Student: The target is a DUF4258 domain-containing protein from the Microgenomates group. Its site mixes greasy aromatic side chains with charged ones. How can a nanobody accommodate both?

Target: MDNHYGGVIWTNHALERLRDRGIKQGDAWATWSSPQSSRKGNSGSWVYYRVYGSTRIEVVAKKNEKGEWLILSVWSKPVYENEKGRESFWKSIFKKLFF

Starting nanobody: QVQLVESGGGLVQPGGSLRLSCVASGFTYDISYSYATGWFRQAPGKEREGLSRIDDDPNPYTSYSDSVKGRFTISRDNAKNTVYLQMNSLKPEDTAVYYCARVRYDWETKTPYGYWGQGTQVTVSS

A model of the two together, with the target as the first chain:
């Protein structure tokens, strides 16, 4: 994984997240370059996202003062086909924290 | 300072209704956070019981324990940062302190955080 990939700059934090989350750099790059949608992030950043089967990848990016894109962070969320998956996710977390 | 405050408890006769409110304040909306809120109750000498949950999806998932399904309804009003529990057909065994609790899950760190309210007393008695 490279700090310069796909014409953008990847922070060390973003590369660490790719490794720790098992996200391929090419998939994160495709999410930034060809997102299905985006939302505002912190401090002038944007969150770009795209669904790949049962996984939604989200990429945090910002332009620097030179107009270069920086990839600041990456994570993934499960995409549930039905409510049973969302129920199981929250049920397990509530059980862990409150029981 | 994060806070959850329940209200709407009180004394009601069997068969009556109450609506509880859980008002949240001080919660930050970060790009990596997801939330869910649940209602719980605890009667004296008994274990705490989970009653219902609602997530923060625009089309929310809701769930209910068998003991309250069909009688209680969870809902939310995001503009007021409030989650409600509508309690109908109340029975003496529903007498308890009712609590709301919230989970904040941070997708960036995969870390959950839990928060409790202070509780509101519900008494169902003739």
């Amino acid at each position: 994984m490279d700090n310069h990939y796909g014409g953008v700059i990847w922070t060390n934090h973003a590369l660490e997240r790719l490794r720790d989350r098992g996200i391929k750099q090419g998939d994160a790059w495709a999410t930034w370059s060809s997102p299905q949608s985006s939302r505002k992030g912190n401090s002038g950043s944007w969150v770009y996202y795209r669904v790949y089967g049962s996984t939604r990848i989200e990429v945090v990016a910002k332009k620097n003062e030179k107009g270069e894109w920086l990839i600041l962070s990456v994570w993934s969320k499960p995409v549930y086909e039905n409510e049973k998956g969302r129920e199981s996710f929250w049920k397990s977390i509530f059980k862990k924290l409150f029981f | 300072q994060v806070q959850l405050v329940e209200s709407g408890g009180g004394l009601v006769q069997p068969g009556g209704s109450l609506r509880l409110s859980c008002v949240a304040s001080g919660f930050t909306y970060d790009i990596s956070y997801s939330y869910a809120t649940g209602w719980f109750r605890q009667a004296p000498g008994k274990e705490r019981e989970g009653l219902s949950r609602i997530d923060d999806d625009p089309n929310p998932y809701t769930s209910y324990s068998d003991s309250v399904k069909g009688r209680f309804t969870i809902s939310r009003d995001n503009a007021k940062n409030t989650v409600y529990l509508q309690m109908n057909s109340l029975k003496p065994e529903d007498t308890a302190v009712y609590y709301c609790a919230r989970v904040r899950y941070d997708w960036e760190t995969k870390t959950p955080y839990g928060y409790w309210g202070q509780g509101t007393q519900v008494t169902v008695s003739s």

Tutor: Each round compares swaps in the binder with the baseline, the best design so far. All structures and binding effects here are computed predictions, not experimental findings.

Student: Explain what A36→F does. In CDR1, A36 rests against target W90 and F94.

Tutor: It impairs predicted binding. Phenylalanine only grazes target W90 and loses F94, suggesting too little room for a ring.

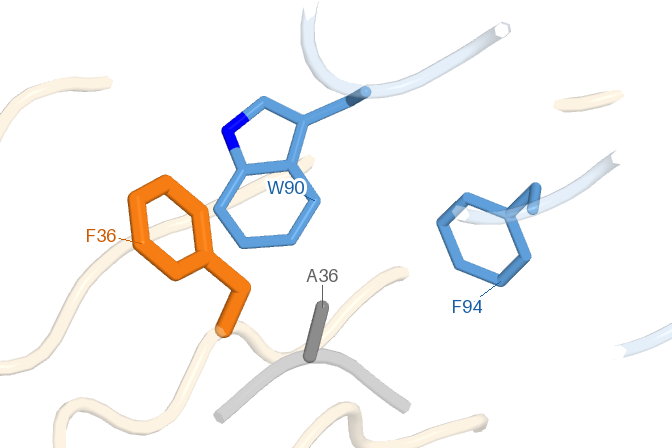
A36→F near target W90 and F94, with the old side chain gray, the new orange and target residues blue. These views use one predicted model apiece and draw its polar contacts as dashes; some don't hold up in repeat predictions, and the text doesn't count them.

Student: In CDR3, E108 hydrogen-bonds to target H13 and S73, makes backbone bonds with R17 and R21, and touches W75. How is binding after E108→N?

Tutor: Probably weaker, the model predicts. Those bonds vanish; shorter, neutral asparagine apparently cannot span this basic patch.

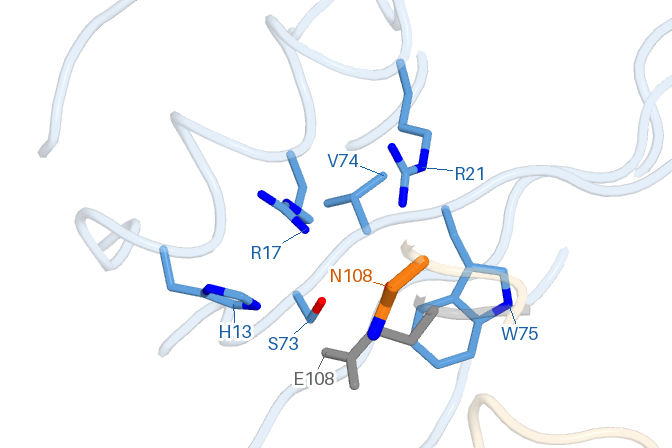
E108→N beside target H13, R17, R21 and S73.

Student: Is S34→L + P112→V + G114→I a poorer binder? CDR1's S34 touches target W90; in CDR3, P112 meets target I93 and L97, and G114 skims L97 and F98.

Tutor: Yes, far poorer in prediction. No reliable bound arrangement emerges. Added bulk may crowd the target helix, but no swap is isolated.

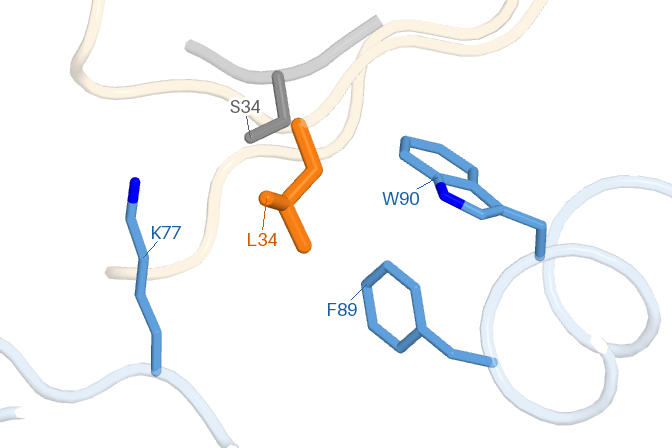
S34→L overlaid on the earlier pose, near target K77, F89 and W90.

Student: Is V103→F + E108→L + K110→D worth synthesizing? In CDR3, V103 contacts target W90, I93, F94, L97 and F98, E108 holds its hydrogen bonds, and K110 adjoins target R21.

Tutor: No, it is expected to bind worse. Phenylalanine loses target I93, leucine keeps only W75, and aspartate hardly reaches R17 and R21. The missing hydrogen bonds may contribute.

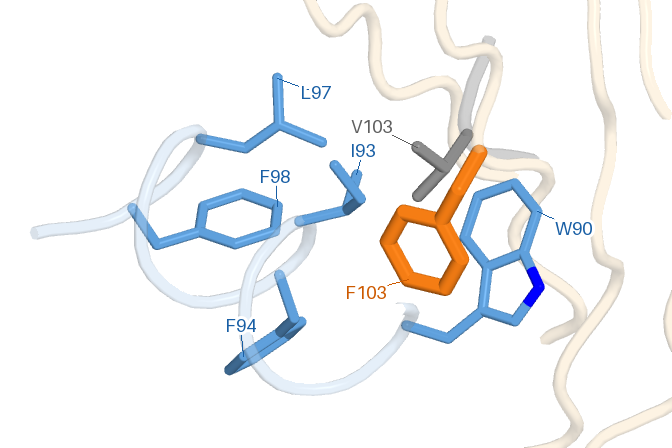
V103→F among target W90, I93, F94, L97 and F98.

Student: CDR3's Y105 lies against target F89, W90 and I93. Would Y105→D be preferred?

Tutor: No, predictions strongly favor the baseline. The variant has no dependable placement, plausibly because a charge replaces a ring on a greasy surface.

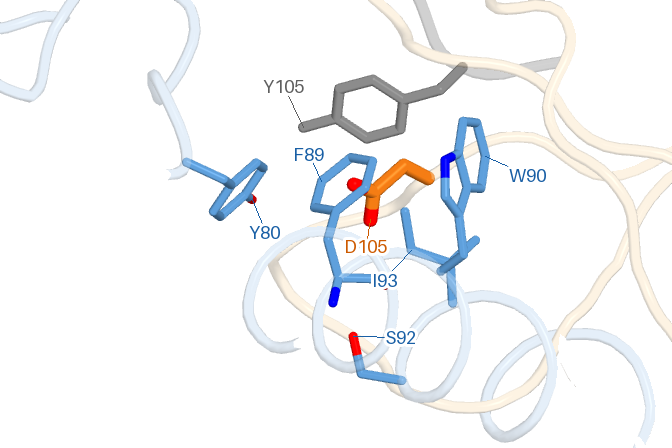
Y105→D overlaid on the earlier pose, near target F89, W90 and I93.

Student: Does Y61→F + W107→Q + P112→D help or harm? CDR2's Y61 hydrogen-bonds to target E87, CDR3's W107 covers target W75, K77, P78 and F89, and P112 meets target I93 and L97.

Tutor: It harms modelled binding. Aspartate gains a salt bridge to target K96, but phenylalanine loses the hydrogen bond and glutamine retains only K77. The losses seemingly outweigh the gain.

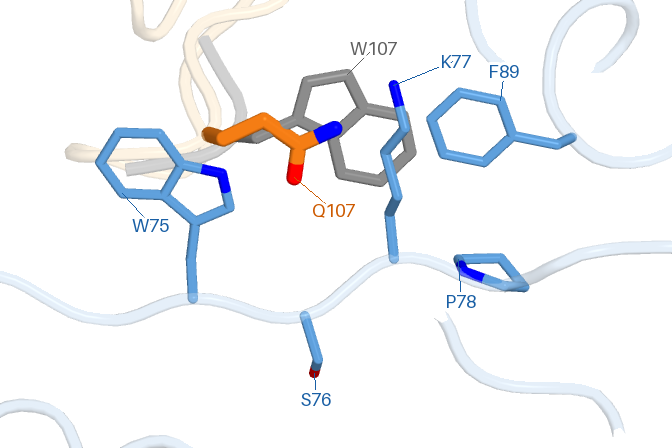
W107→Q near target W75, K77, P78 and F89.

Student: What does W107→Y do on that same patch?

Tutor: It impairs computed binding. Tyrosine keeps target K77 and P78 but loses W75 and F89, so tryptophan's broader ring probably matters.

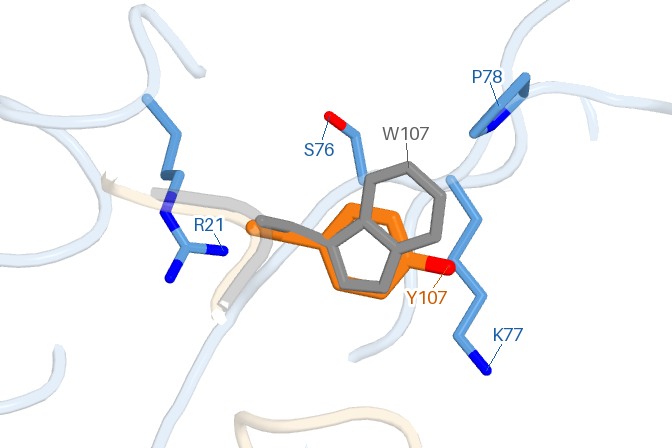
W107→Y near target K77 and P78, with the old binder overlaid on the new pose.

Student: CDR1's G38 grazes target F94. How is binding after G38→Q?

Tutor: About as before in prediction, so the baseline stays. Glutamine settles against target F94, suggesting spare room but little reward for filling it.

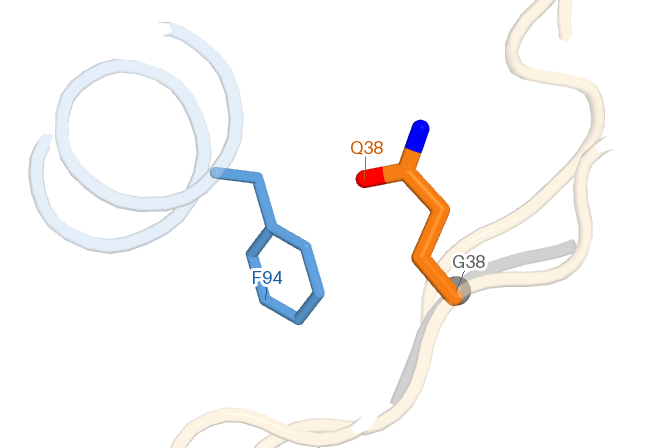
G38→Q beside target F94.

Student: Is T37→E + D55→W + P112→A a poorer binder? CDR1's T37 skims target F94, CDR2's D55 pairs with target R86 and touches W90, and P112 meets target I93 and L97.

Tutor: No, it is predicted to bind better, and becomes the baseline. Tryptophan trades the salt bridge for packing across target R86, E87 and W90; glutamate still skims F94, and alanine keeps L97. The broader packing may help, though the swaps came together.

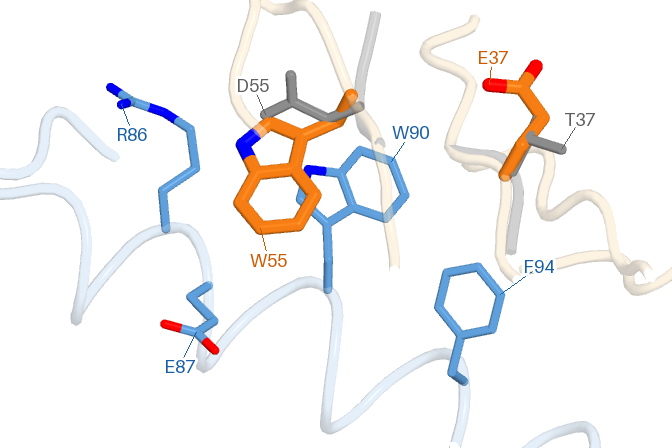
D55→W and T37→E with target R86, E87, W90 and F94.

Student: Is Y35→M + R53→E + D57→Q worth making? CDR1's Y35 brushes target W90. In CDR2, R53 touches target K91 and F94, while D57 has a salt bridge to target K77 and a backbone bond with R86.

Tutor: Probably not; computed binding looks unchanged. Methionine still brushes target W90, glutamate keeps F94, and glutamine disengages. A new hydrogen bond from binder S63 to target K91 may compensate.

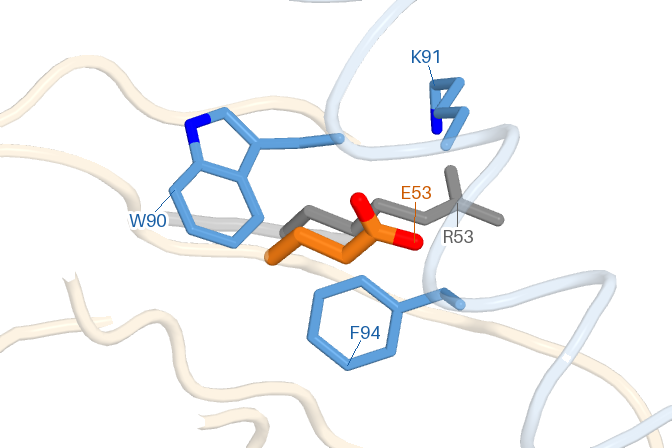
R53→E near target W90, K91 and F94.

Student: CDR3's Y113 hardly reaches target L97. Would Y113→S be preferred?

Tutor: No, the baseline binds better in the model. Serine is equally peripheral, so its contacts don't explain the decline.

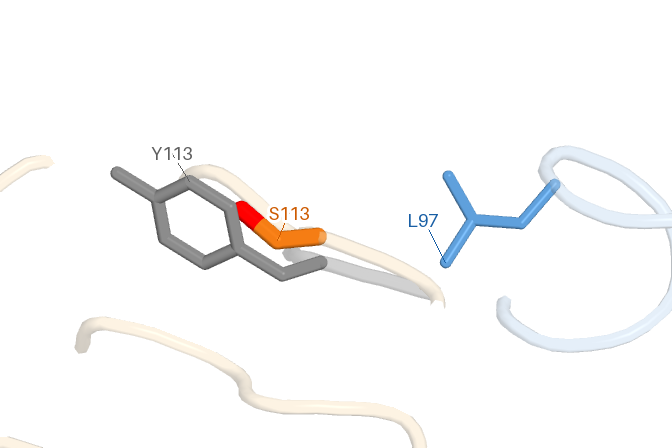
Y113→S beside target L97.

Student: Tell me plainly whether G38→D, at the edge of target F94, helps or harms.

Tutor: It greatly harms predicted binding, leaving no trustworthy pose. Since the larger glutamine is tolerated, negative charge beside the ring is a likelier cause than size.

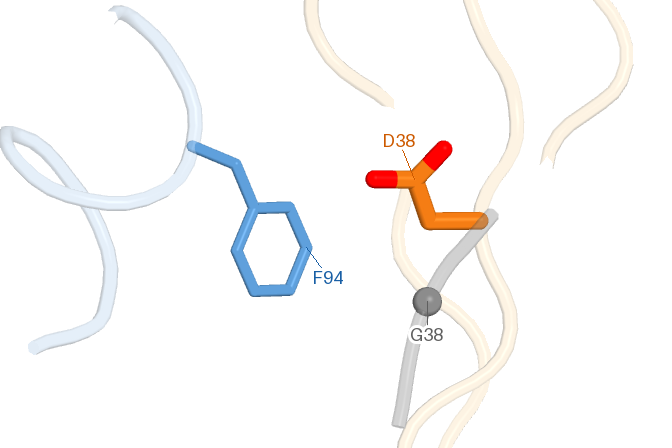
G38→D beside target F94.

Student: Explain what S32→Y + Y105→E + E108→R does. CDR1's S32 touches target W75, Y105 covers the greasy helix, and E108 bonds into the basic patch.

Tutor: It severely impairs modelled binding, and no convincing complex forms. Acid on the helix and arginine facing arginines are both plausible causes, inseparable here from the added tyrosine.

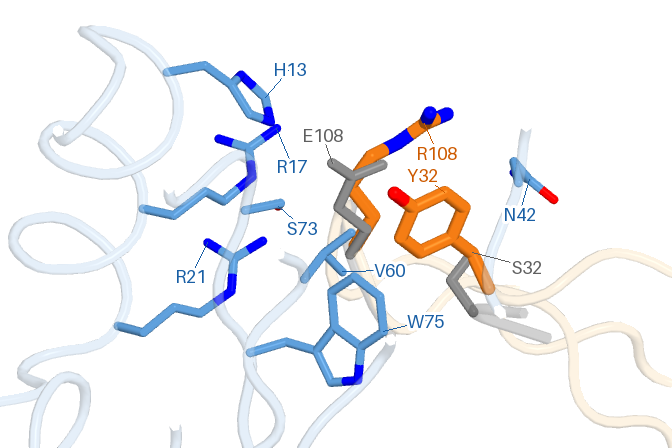
E108→R and S32→Y overlaid on the earlier pose, near target H13, R17, R21 and W75.

Student: G114 skims target L97 and F98. How is binding after G114→A?

Tutor: It is expected to weaken. Alanine presses against both, but binder framework residues F40 and R48 lose target F99. Even a methyl may displace the target's tail.

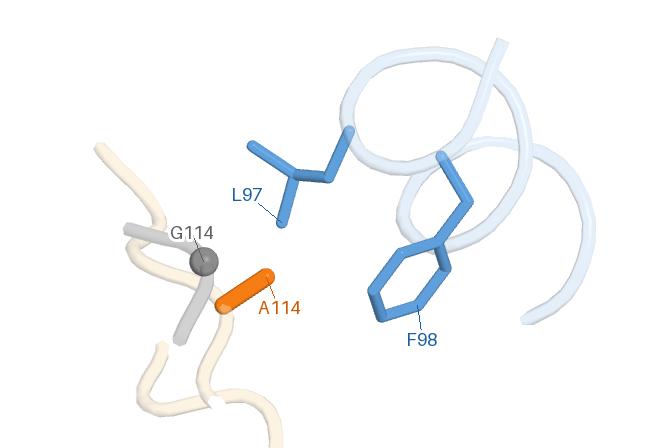
G114→A near target L97 and F98.

Student: Is I31→N + P58→S + Y115→F a poorer binder? CDR1's I31 nestles among target G41, N42, V47, V60 and W75, CDR2's P58 touches target R86, and CDR3's Y115 grazes target F98.

Tutor: Yes, much poorer by prediction. Asparagine keeps a backbone bond with target R39 but abandons that cluster, serine disengages, and phenylalanine still grazes F98. Lost hydrophobic packing on the strands is a likely contributor.

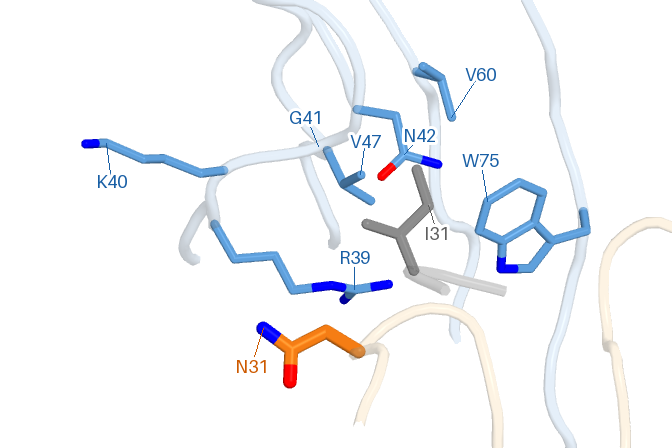
I31→N among target R39, V47, V60 and W75.

Student: Is D57→S worth synthesizing, given that aspartate's links to target K77 and R86?

Tutor: Probably not; predicted binding holds level. Serine makes no lasting contact, while binder W55 gains a hydrogen bond to target E83. As in the glutamine round, the salt bridge seems dispensable.

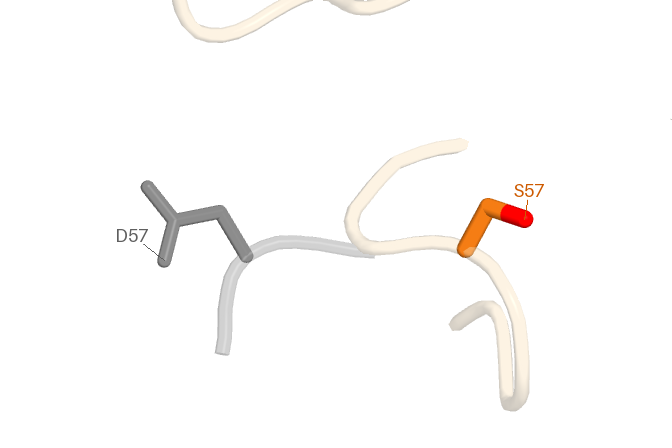
D57→S, with the old binder overlaid on the new pose and no target residue close enough to draw.

Student: K110 lies against target R21, both positively charged. Would K110→Q be preferred?

Tutor: Yes, it binds better in the model and joins the baseline. Glutamine still touches target R21, presumably without the repulsion, and binder W107 gains a backbone bond to that arginine.

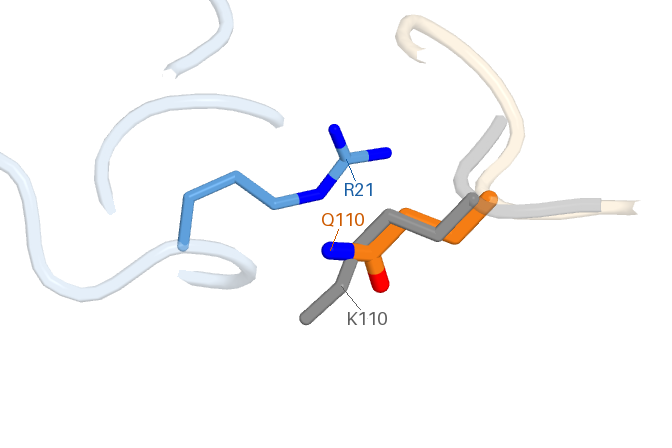
K110→Q beside target R21.

Student: Y115 only brushes target F98. Does Y115→I help or harm?

Tutor: It helps predicted binding and is kept. Isoleucine also just brushes target F98, while binder W116 gains target F99 and binder V103 loses target I93. These contacts offer no clear explanation.

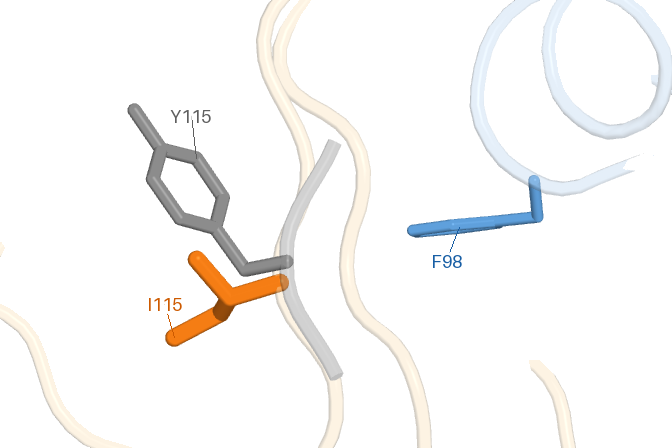
Y115→I beside target F98.

Student: A112 touches target L97. What does A112→P do?

Tutor: It leaves computed binding about unchanged, so alanine stays. Proline also touches target L97, and binder V103 regains target I93. This suggests the earlier joint gain owes little to P112→A.

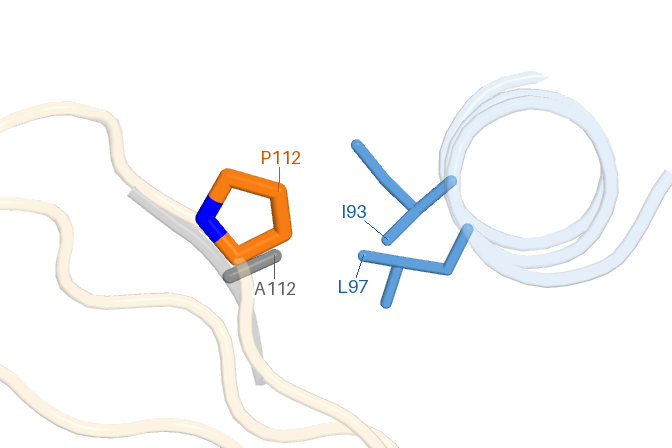
A112→P near target I93 and L97.

Student: Which design is best overall?

Tutor: The one carrying T37→E + D55→W + K110→Q + P112→A + Y115→I, predicted to bind far better than the start, with a confidently modelled interface.

Its sequence: QVQLVESGGGLVQPGGSLRLSCVASGFTYDISYSYAEGWFRQAPGKEREGLSRIWDDPNPYTSYSDSVKGRFTISRDNAKNTVYLQMNSLKPEDTAVYYCARVRYDWETQTAYGIWGQGTQVTVSS

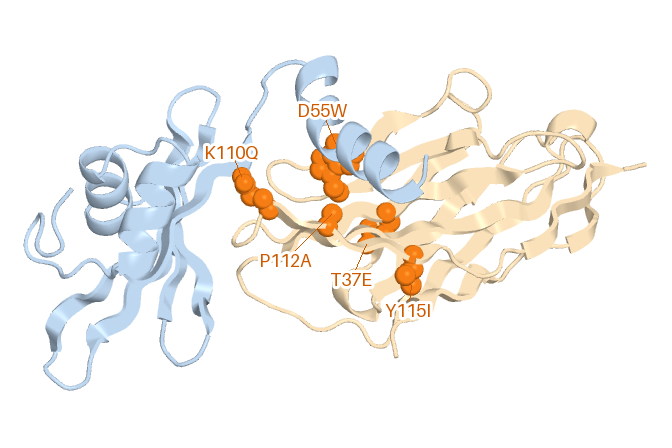
The final complex, target pale blue and binder pale orange, with side chains changed from the start as orange spheres.

Student: What does this target want from a binder?

Tutor: The predictions favor hydrophobic cover from binder I31 on the strands, V103 and Y105 on the aromatic helix, and a broad W107 between them. They favor glutamate at binder 108 for the basic patch, with neutral glutamine at 110. Binder W55 looks useful, though never tested alone, and isoleucine beats tyrosine at 115 for unclear reasons.

They also favor keeping binder A36 and G114 small and retaining Y113, while position 57 is forgiving. They disfavor acids at binder 38 or 105, beside the target's rings, and positive charge facing target R21.